User: The target is a DUF7716 domain-containing protein from Pseudomonas.

Target sequence: MMKSIAIEKPIVMADLIDSLKSGSGIIDDLCLYTDEEIEIITPETICYLDRYPEIVNDEEVHSDFVNSNELELLYYGQQFKDVLTNVYKQKETANIDVVVQALNYYLDNDDFFDIV

Starting minibinder: SKLTKKEIKKQKRKLRYAQPVLWKMLEEKGIADKFDKEMAYRFVRDSFKPEEYSYLINMNDEQFEEVVELFKEYLEEQRRKKKLKNQ

Folding the sequences together gives this model.
């Protein structure tokens, strides 16, 4: 069962993760953005969903919403979903702190986090 | 020459855009069950430079077959490295 997730509205990271776990929402065609460049994701991080940027002359061209609000790209939706899928494949009962740890690990290492 | 923090971040994003491509091709060709998704992603990270990502994205069938053979070689190398670490 697939559900749309609201775009261009603030979403708390923990709520986004719970929504994707429970409903298998489709974010493959969306990116996560934040109000500012962040170094560490927390369960309380506020993010926004918007379309993938277009690639024009080897540069990302973001939506008007992203540009007008000066948002920073945090995650491509495909990668975000892949990290969650990998975490829950390793431990179906993984809590939010473990999921967030895995999300931060991927940002730092371009690799999946091993729980066990 | 030393890359700036912004340049490193931009390169990491290009990598993340390219990382799922090999796996998607394996699925399209019906052979993904022979391989591990996480290892395909690592292979792209470890084996391709930023200027080579367009090659991955635009592979024809002959190029795909060549990349799959390189991927198999990568997997053997990783298996050997894991054995040495566990000794």
């Amino acid at each position: 069962m697939m559900k749309s997730i609201a775009i261009e509205k603030p979403i708390v990271m923990a709520d986004l993760i719970d929504s994707l776990k429970s409903g298998s929402g489709i974010i493959d065609d969306l990116c996560l953005y934040t109000d500012e460049e962040i170094e560490i994701i927390t369960p309380e991080t506020i993010c926004y969903l918007d379309r993938y940027p277009e690639i024009v002359n080897d540069e990302e061209v973001h939506s008007d919403f992203v540009n007008s609000n000066e948002l920073e790209l945090l995650y491509y939706g495909q990668q975000f979903k892949d990290v969650l899928t990998n975490v829950y494949k390793q431990k179906e009962t993984a809590n939010i702190d473990v999921v967030v740890q895995a999300l931060n690990y991927y940002l730092d290492n371009d690799d999946f986090f091993d729980i066990v | 020459s030393k890359l700036t923090k912004k340049e490193i971040k931009k390169q990491k994003r290009k990598l993340r855009y390219a990382q799922p491509v090999l796996w998607k091709m394996l699925e399209e060709k019906g052979i993904a069950d022979k391989f591990d998704k996480e290892m395909a992603y690592r292979f792209v990270r470890d084996s391709f430079k930023p200027e080579e990502y367009s090659y991955l994205i635009n592979m024809n069938d002959e190029q795909f077959e060549e990349v799959v053979e390189l991927f198999k070689e990568y997997l053997e190398e990783q298996r050997r490295k894991k054995k040495l670490k566990n000794q």

Every structure and effect discussed here comes from comparing computed models, and none is measured.

Does mutating the binder's glutamine 19 to lysine retain, exceed or fall short of the starting design's binding?

Advisor: It is predicted to retain it. In helix 1, Gln19 hydrogen-bonds to target Tyr106 and the backbone of target Asp110, and lysine does the same. Binder Lys12 loses a salt bridge and binder Arg45 a hydrogen bond, at no evident cost. The starting sequence remains the working design.

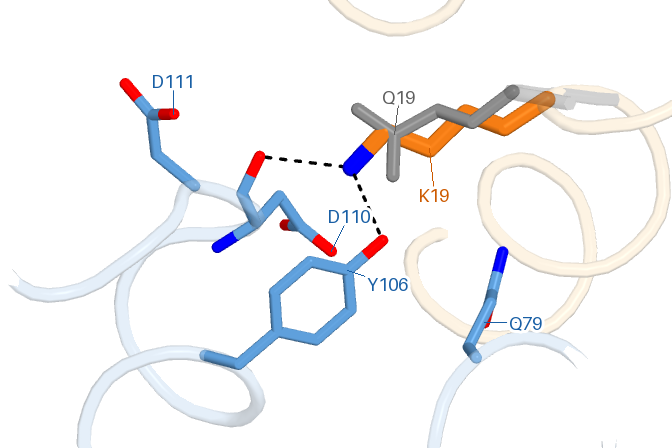
Glutamine 19 to lysine, with the old side chain gray, the new one orange, and target Gln79, Tyr106, Asp110 and Asp111 blue. Throughout, dashed lines are the polar contacts of just the one model drawn; a bond that most other predictions lack is treated as absent in the text.

User: Does lysine 24 to threonine reduce the binder's hold on the target?

Advisor: No, the modelled hold is essentially unaffected. Lys24, in helix 1, only grazes target Gln78, so little seems lost when threonine makes no lasting contact. The mutation is not kept.

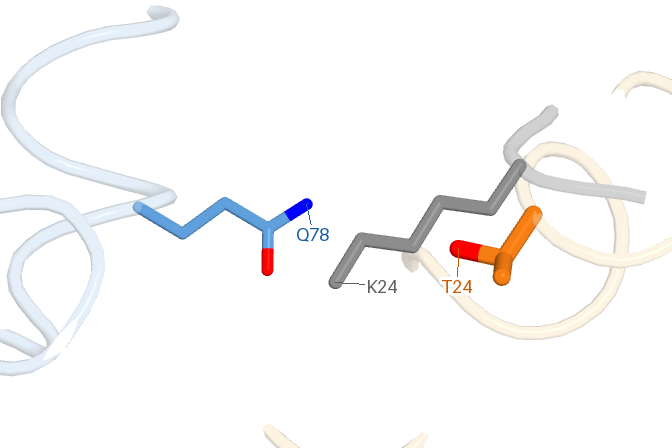
Lysine 24 to threonine, with target Gln78.

User: Is lysine 12 to tyrosine harmful or helpful to the complex?

Advisor: Neither; it is predicted to be roughly neutral, and Lys12 stays. This helix 1 lysine forms a salt bridge with target Asp110 and a hydrogen bond to the backbone of target Asp108, while tyrosine finds no stable partner. On the binder, Lys14 and Gln19 also lose polar contacts, and Ser54 gains a hydrogen bond to target Asp58. Some salt bridges are apparently dispensable.

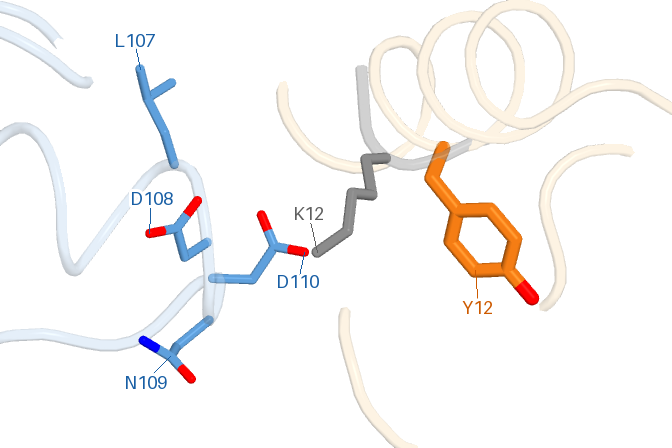
Lysine 12 to tyrosine, with target Leu107, Asp108, Asn109 and Asp110.

User: Is complex formation favoured or disfavoured by arginine 42 to asparagine?

Advisor: Disfavoured, according to the prediction. Arg42, in helix 2, lies against target Asp111 and pairs with its charge. The shorter, neutral asparagine cannot form that salt bridge, which may explain the drop, but the variant's placement on the target is too uncertain to describe its contacts. Arg42 stays.

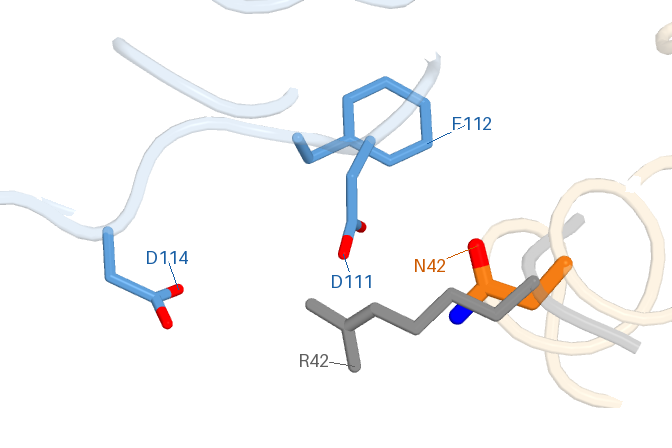
Arginine 42 to asparagine, with target Asp111, Phe112 and Asp114.

User: Is tyrosine 53 to arginine likely to strengthen binding?

Advisor: Yes, and the predicted gain is large. Tyr53, in helix 3, has no consistent contact with the target. Arginine forms salt bridges with target Asp58 and Glu60 and hydrogen-bonds to the Asp58 backbone, so its long, positive side chain seems well suited to this acidic patch.

Elsewhere, binder Lys6 pairs with target Glu72, binder Tyr17 bonds to the backbone of target Pro53, and binder Pro20 settles against target Gln78, while the binder's Lys9, Lys12 and Leu15 give up contacts. This variant becomes the working design.

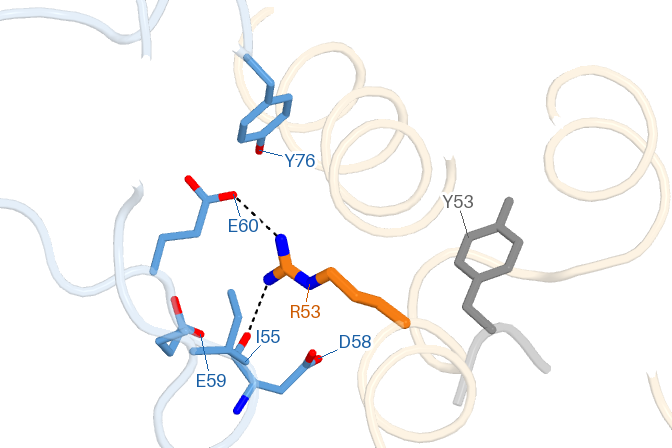
Tyrosine 53 to arginine, with target Ile55, Asp58, Glu59, Glu60 and Tyr76.

User: Would the binder bind better or worse after alanine 40 to phenylalanine?

Advisor: Better, in the model. Neither residue at this helix 2 position stays in touch with the target, so direct contact does not explain the gain. Neighbouring binder Tyr41 now rests against target Gln79, and binder Lys5 forms a salt bridge with target Glu39, as it does in the starting design. The larger side chain may adjust how the binder's helices sit. Phe40 joins Arg53 in the working design.

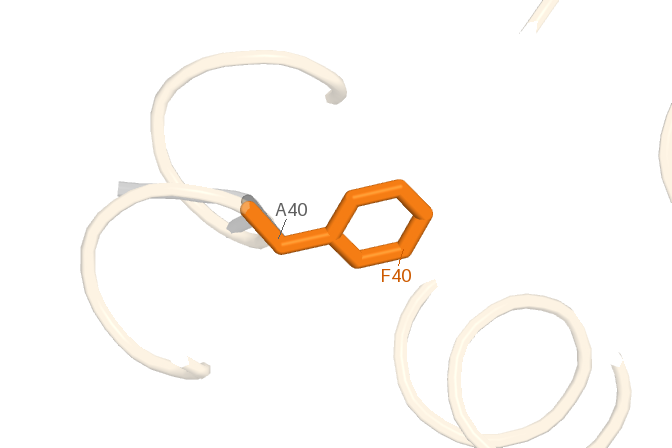
Alanine 40 to phenylalanine, with no target residue near enough to draw.

User: Does arginine 53 to histidine retain, exceed or fall short of the working design's binding?

Advisor: It is predicted to fall far short. Histidine hydrogen-bonds to target Asp58 but loses arginine's salt bridges to Asp58 and Glu60, probably because it is shorter and mostly uncharged. Binder Tyr17 and Ile57 also lose contacts with target Pro53 and Ile55, respectively. Arg53 stays.

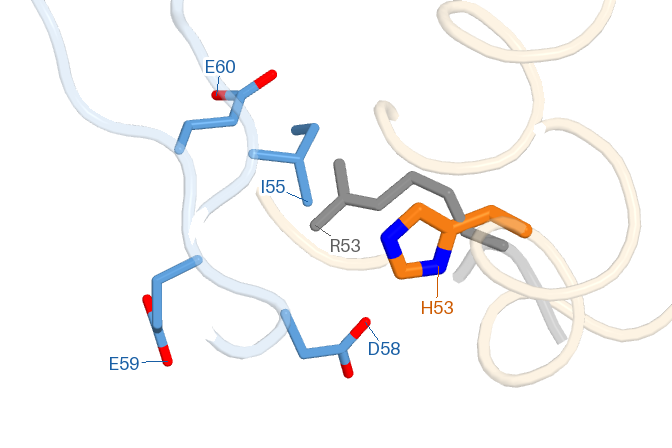
Arginine 53 to histidine, with target Ile55, Asp58, Glu59 and Glu60.

User: Does aspartate 61 to glutamate loosen the hold on the target?

Advisor: No, the computed hold is about the same. This helix 4 position keeps its charge and engages the target with neither side chain. The working design is unchanged.

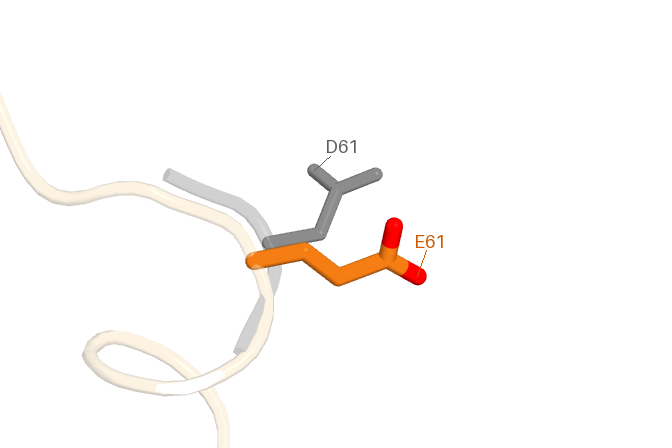
Aspartate 61 to glutamate, with no target residue near enough to draw.

User: Does glutamate 52 to aspartate harm or help the complex?

Advisor: Neither, by prediction. Although it sits beside binder Arg53 in helix 3, neither acid makes a lasting target contact, so length seems to matter little. Glu52 stays.

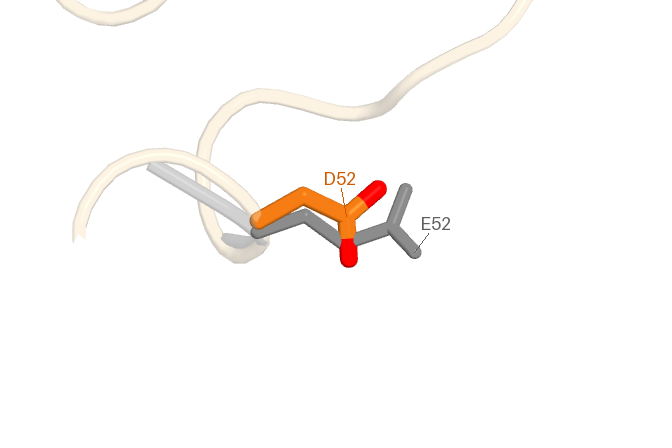
Glutamate 52 to aspartate, with no target residue close enough to show.

User: Does arginine 16 to glutamate favour or disfavour complex formation?

Advisor: It is predicted to disfavour it. Arg16, in helix 1, lies against target Tyr76 and Leu107, hydrogen-bonds to the Leu107 backbone and forms a salt bridge with target Asp110. Glutamate touches target Tyr76 and Gln79, but loses those polar links and puts a negative charge near Asp110. New contacts from binder Lys12 and Arg13 apparently fail to compensate, and Arg16 stays.

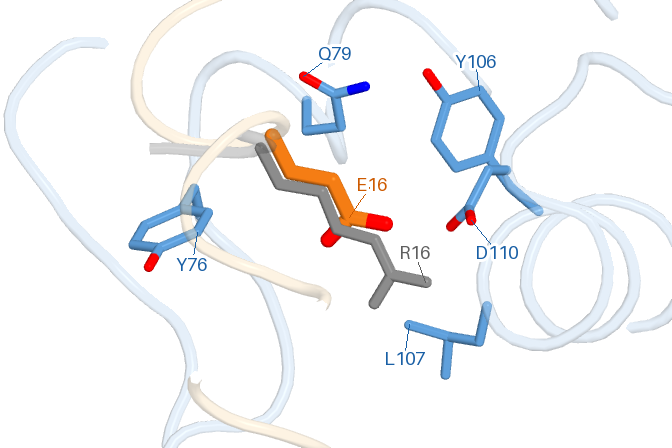
Arginine 16 to glutamate, with target Tyr76, Gln79, Tyr106, Leu107 and Asp110.

User: Is arginine 16 to leucine likely to strengthen binding?

Advisor: No, it is expected to weaken it. Of arginine's contacts, leucine keeps only the packing against target Tyr76. Since a neutral residue also does worse, losing the salt bridge and the contacts with target Leu107 seems costly even without charge repulsion. The mutation is set aside.

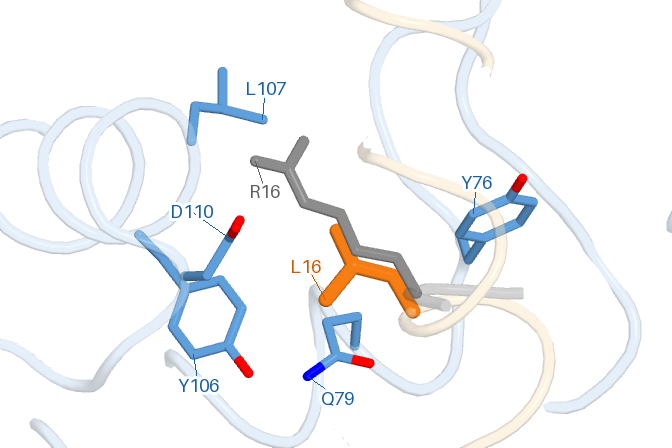
Arginine 16 to leucine, with target Tyr76, Gln79, Tyr106, Leu107 and Asp110.

User: Would binding be better or worse after lysine 6 to arginine?

Advisor: Neither; predicted binding is similar. Lys6, in helix 1, pairs with target Glu72, and arginine reaches target Glu37 as well. The added salt bridge brings no clear benefit, perhaps because water competes for these charges. Lys6 stays.

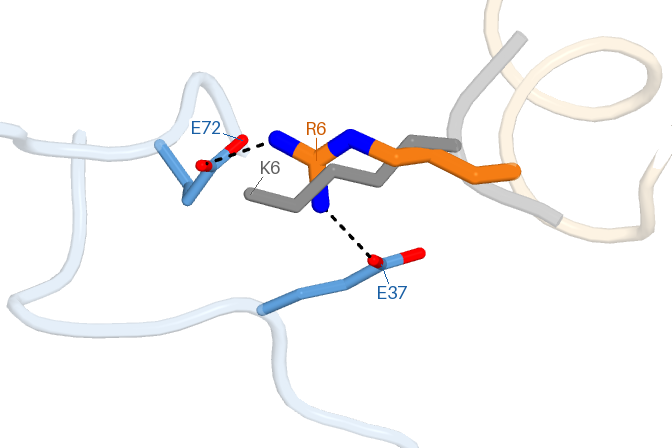
Lysine 6 to arginine, with target Glu37 and Glu72.

User: Does glutamate 38 to aspartate match, exceed or fall short of the working design?

Advisor: Its modelled binding falls short. Glu38, in helix 2, rests against target Asn86 and Phe112, hydrogen-bonds to Asn86 and forms a salt bridge with target Lys89. Aspartate keeps the hydrogen bond and the Phe112 contact but loses the rest. The charge is the same, so the missing methylene group, and with it reach, is the likely cause. Glu38 stays.

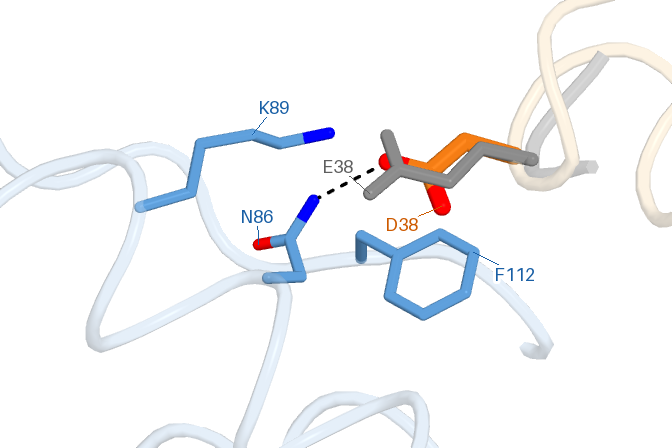
Glutamate 38 to aspartate, with target Asn86, Lys89 and Phe112.

User: Does arginine 53 to leucine reduce the binder's hold?

Advisor: Yes, the predicted hold is reduced. Leucine leans on target Ile55 but cannot pair with target Asp58 or Glu60. Hydrophobic contact appears to be an incomplete substitute for those salt bridges, and the working design keeps Arg53.

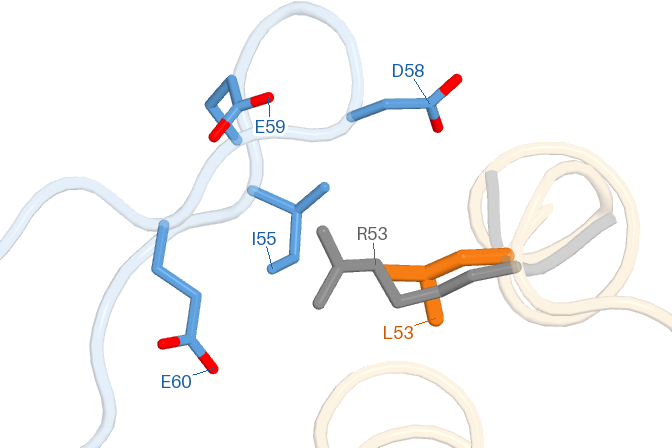
Arginine 53 to leucine, with target Ile55, Asp58, Glu59 and Glu60.

User: Is arginine 45 to alanine harmful or helpful?

Advisor: Very harmful, in the prediction. From helix 2, Arg45 lies along target Asp110, hydrogen-bonds to its backbone and forms a salt bridge with target Asp111. Alanine does none of this, and binder Tyr41 loses its contact with target Gln79. Arg45 seems to anchor the binder on this acidic loop, and it stays.

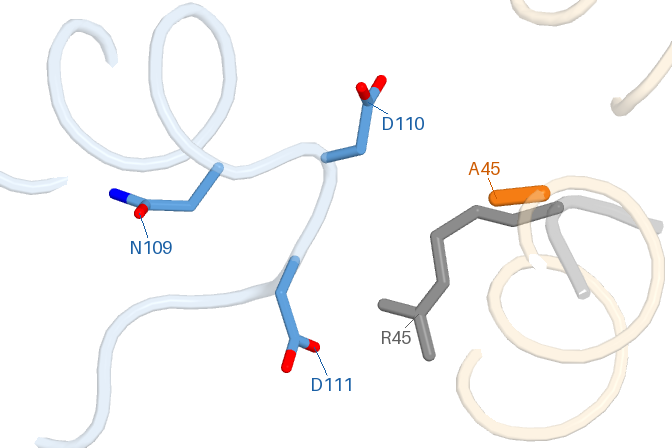
Arginine 45 to alanine, with target Asn109, Asp110 and Asp111.

User: Is complex formation favoured or disfavoured by proline 20 to histidine?

Advisor: Neither; it is predicted to be largely unaffected. Pro20, in helix 1, touches target Gln78, whereas histidine packs and hydrogen-bonds with both Tyr52 and Gln78 of the target. Binder Lys12, Lys24 and Lys37 also gain contacts, but binder Arg53 loses its salt bridge to target Glu60, which may offset the gains. Pro20 stays.

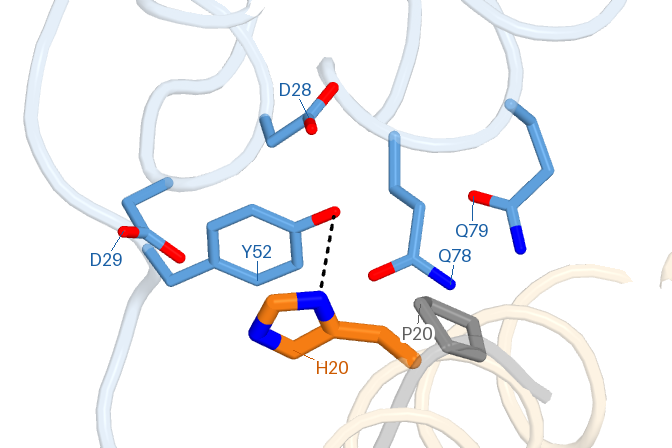
Proline 20 to histidine, with target Asp28, Asp29, Tyr52, Gln78 and Gln79.

User: Is arginine 16 to isoleucine likely to strengthen binding?

Advisor: No, it is predicted to weaken it greatly. Isoleucine touches target Tyr76 and Gln79 but lacks arginine's links to target Leu107 and Asp110. Binder Lys5 also loses its salt bridge to target Glu39, and binder Lys37 its packing against target Asp82. Branching near the backbone may suit this helix poorly, though the contacts do not settle why the penalty is so large. Arg16 stays.

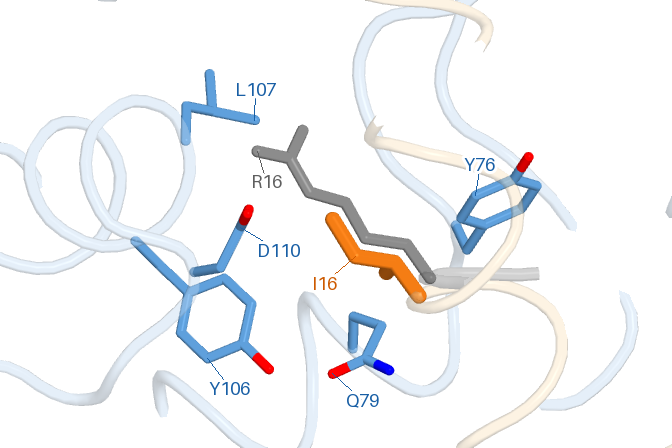
Arginine 16 to isoleucine, with target Tyr76, Gln79, Tyr106, Leu107 and Asp110.

User: Would the binder bind better or worse after glutamine 19 to glutamate?

Advisor: Far worse, by prediction. In the working design Gln19 hydrogen-bonds to target Gln79, and glutamate keeps that bond. The changes lie elsewhere: binder Arg16 loses its packing against target Leu107, while binder Glu38 lets go of target Asn86 and sits near the like charge of target Asp111. An added negative charge facing this acidic surface may unsettle the wider interface. Gln19 stays.

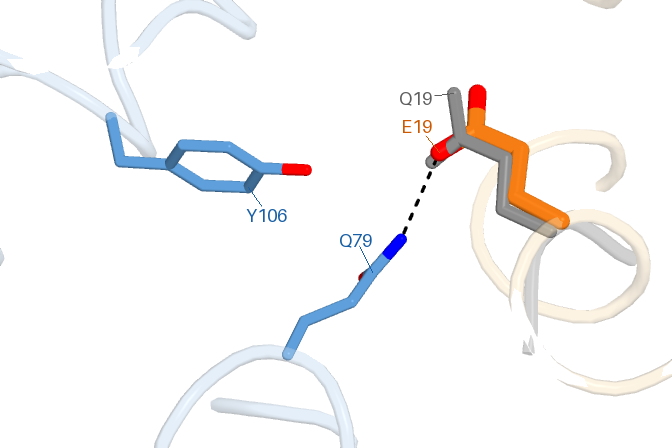
Glutamine 19 to glutamate, with target Gln79 and Tyr106.

User: Does proline 20 to phenylalanine retain, exceed or fall short of the working design's binding?

Advisor: It is expected to retain it. The ring keeps proline's contact with target Gln78 and adds target Tyr52, and binder Lys24 pairs with target Asp29. However, binder Arg42 loses its packing against target Asp111, and binder Arg53 its salt bridge to target Glu60. As with histidine, gains and losses may cancel. Pro20 stays.

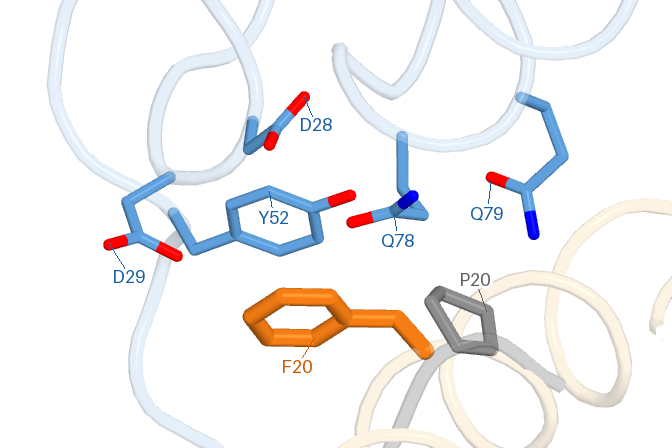
Proline 20 to phenylalanine, with target Asp28, Asp29, Tyr52, Gln78 and Gln79.

User: Which design is best overall, and what does this target want from a binder?

Advisor: The best carries tyrosine 53 to arginine and alanine 40 to phenylalanine. Its interface is modelled with confidence, and its predicted binding is far better than the starting design's.

Final sequence: SKLTKKEIKKQKRKLRYAQPVLWKMLEEKGIADKFDKEMFYRFVRDSFKPEERSYLINMNDEQFEEVVELFKEYLEEQRRKKKLKNQ

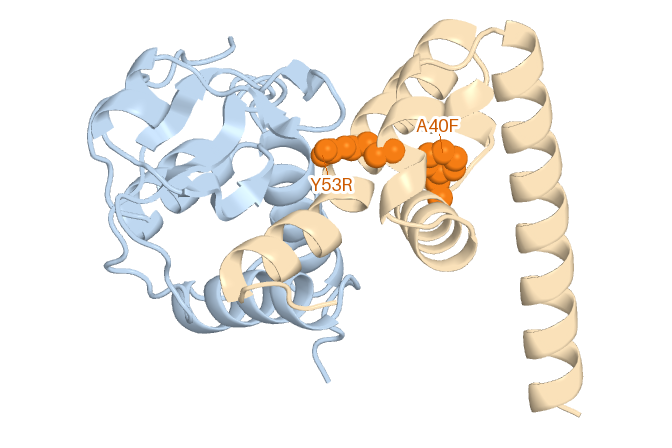
The final complex, with the target pale blue, the binder pale orange, and binder Phe40 and Arg53 as orange spheres.

The predictions favour long, positive side chains facing the target's acidic patches. Binder Arg53 pairs with target Asp58 and Glu60, while binder Arg16, Arg45 and, less certainly, Arg42 hold the target loop containing Asp110 and Asp111. Binder position 38 does better with glutamate, which is long enough to reach target Lys89, and phenylalanine at 40 seems to help indirectly. Binder Tyr17 and Tyr41 supply aromatic packing and hydrogen bonds, though no variant tests them.

The predictions argue against glutamate at binder positions 16 and 19, shortening the acid at 38, and trading the key arginines for shorter or hydrophobic residues. The mutations tried at binder positions 6, 12, 20, 24, 52 and 61 make little difference, even when they add contacts, so the models favour preserving the central charge pairs over simply touching more of the target.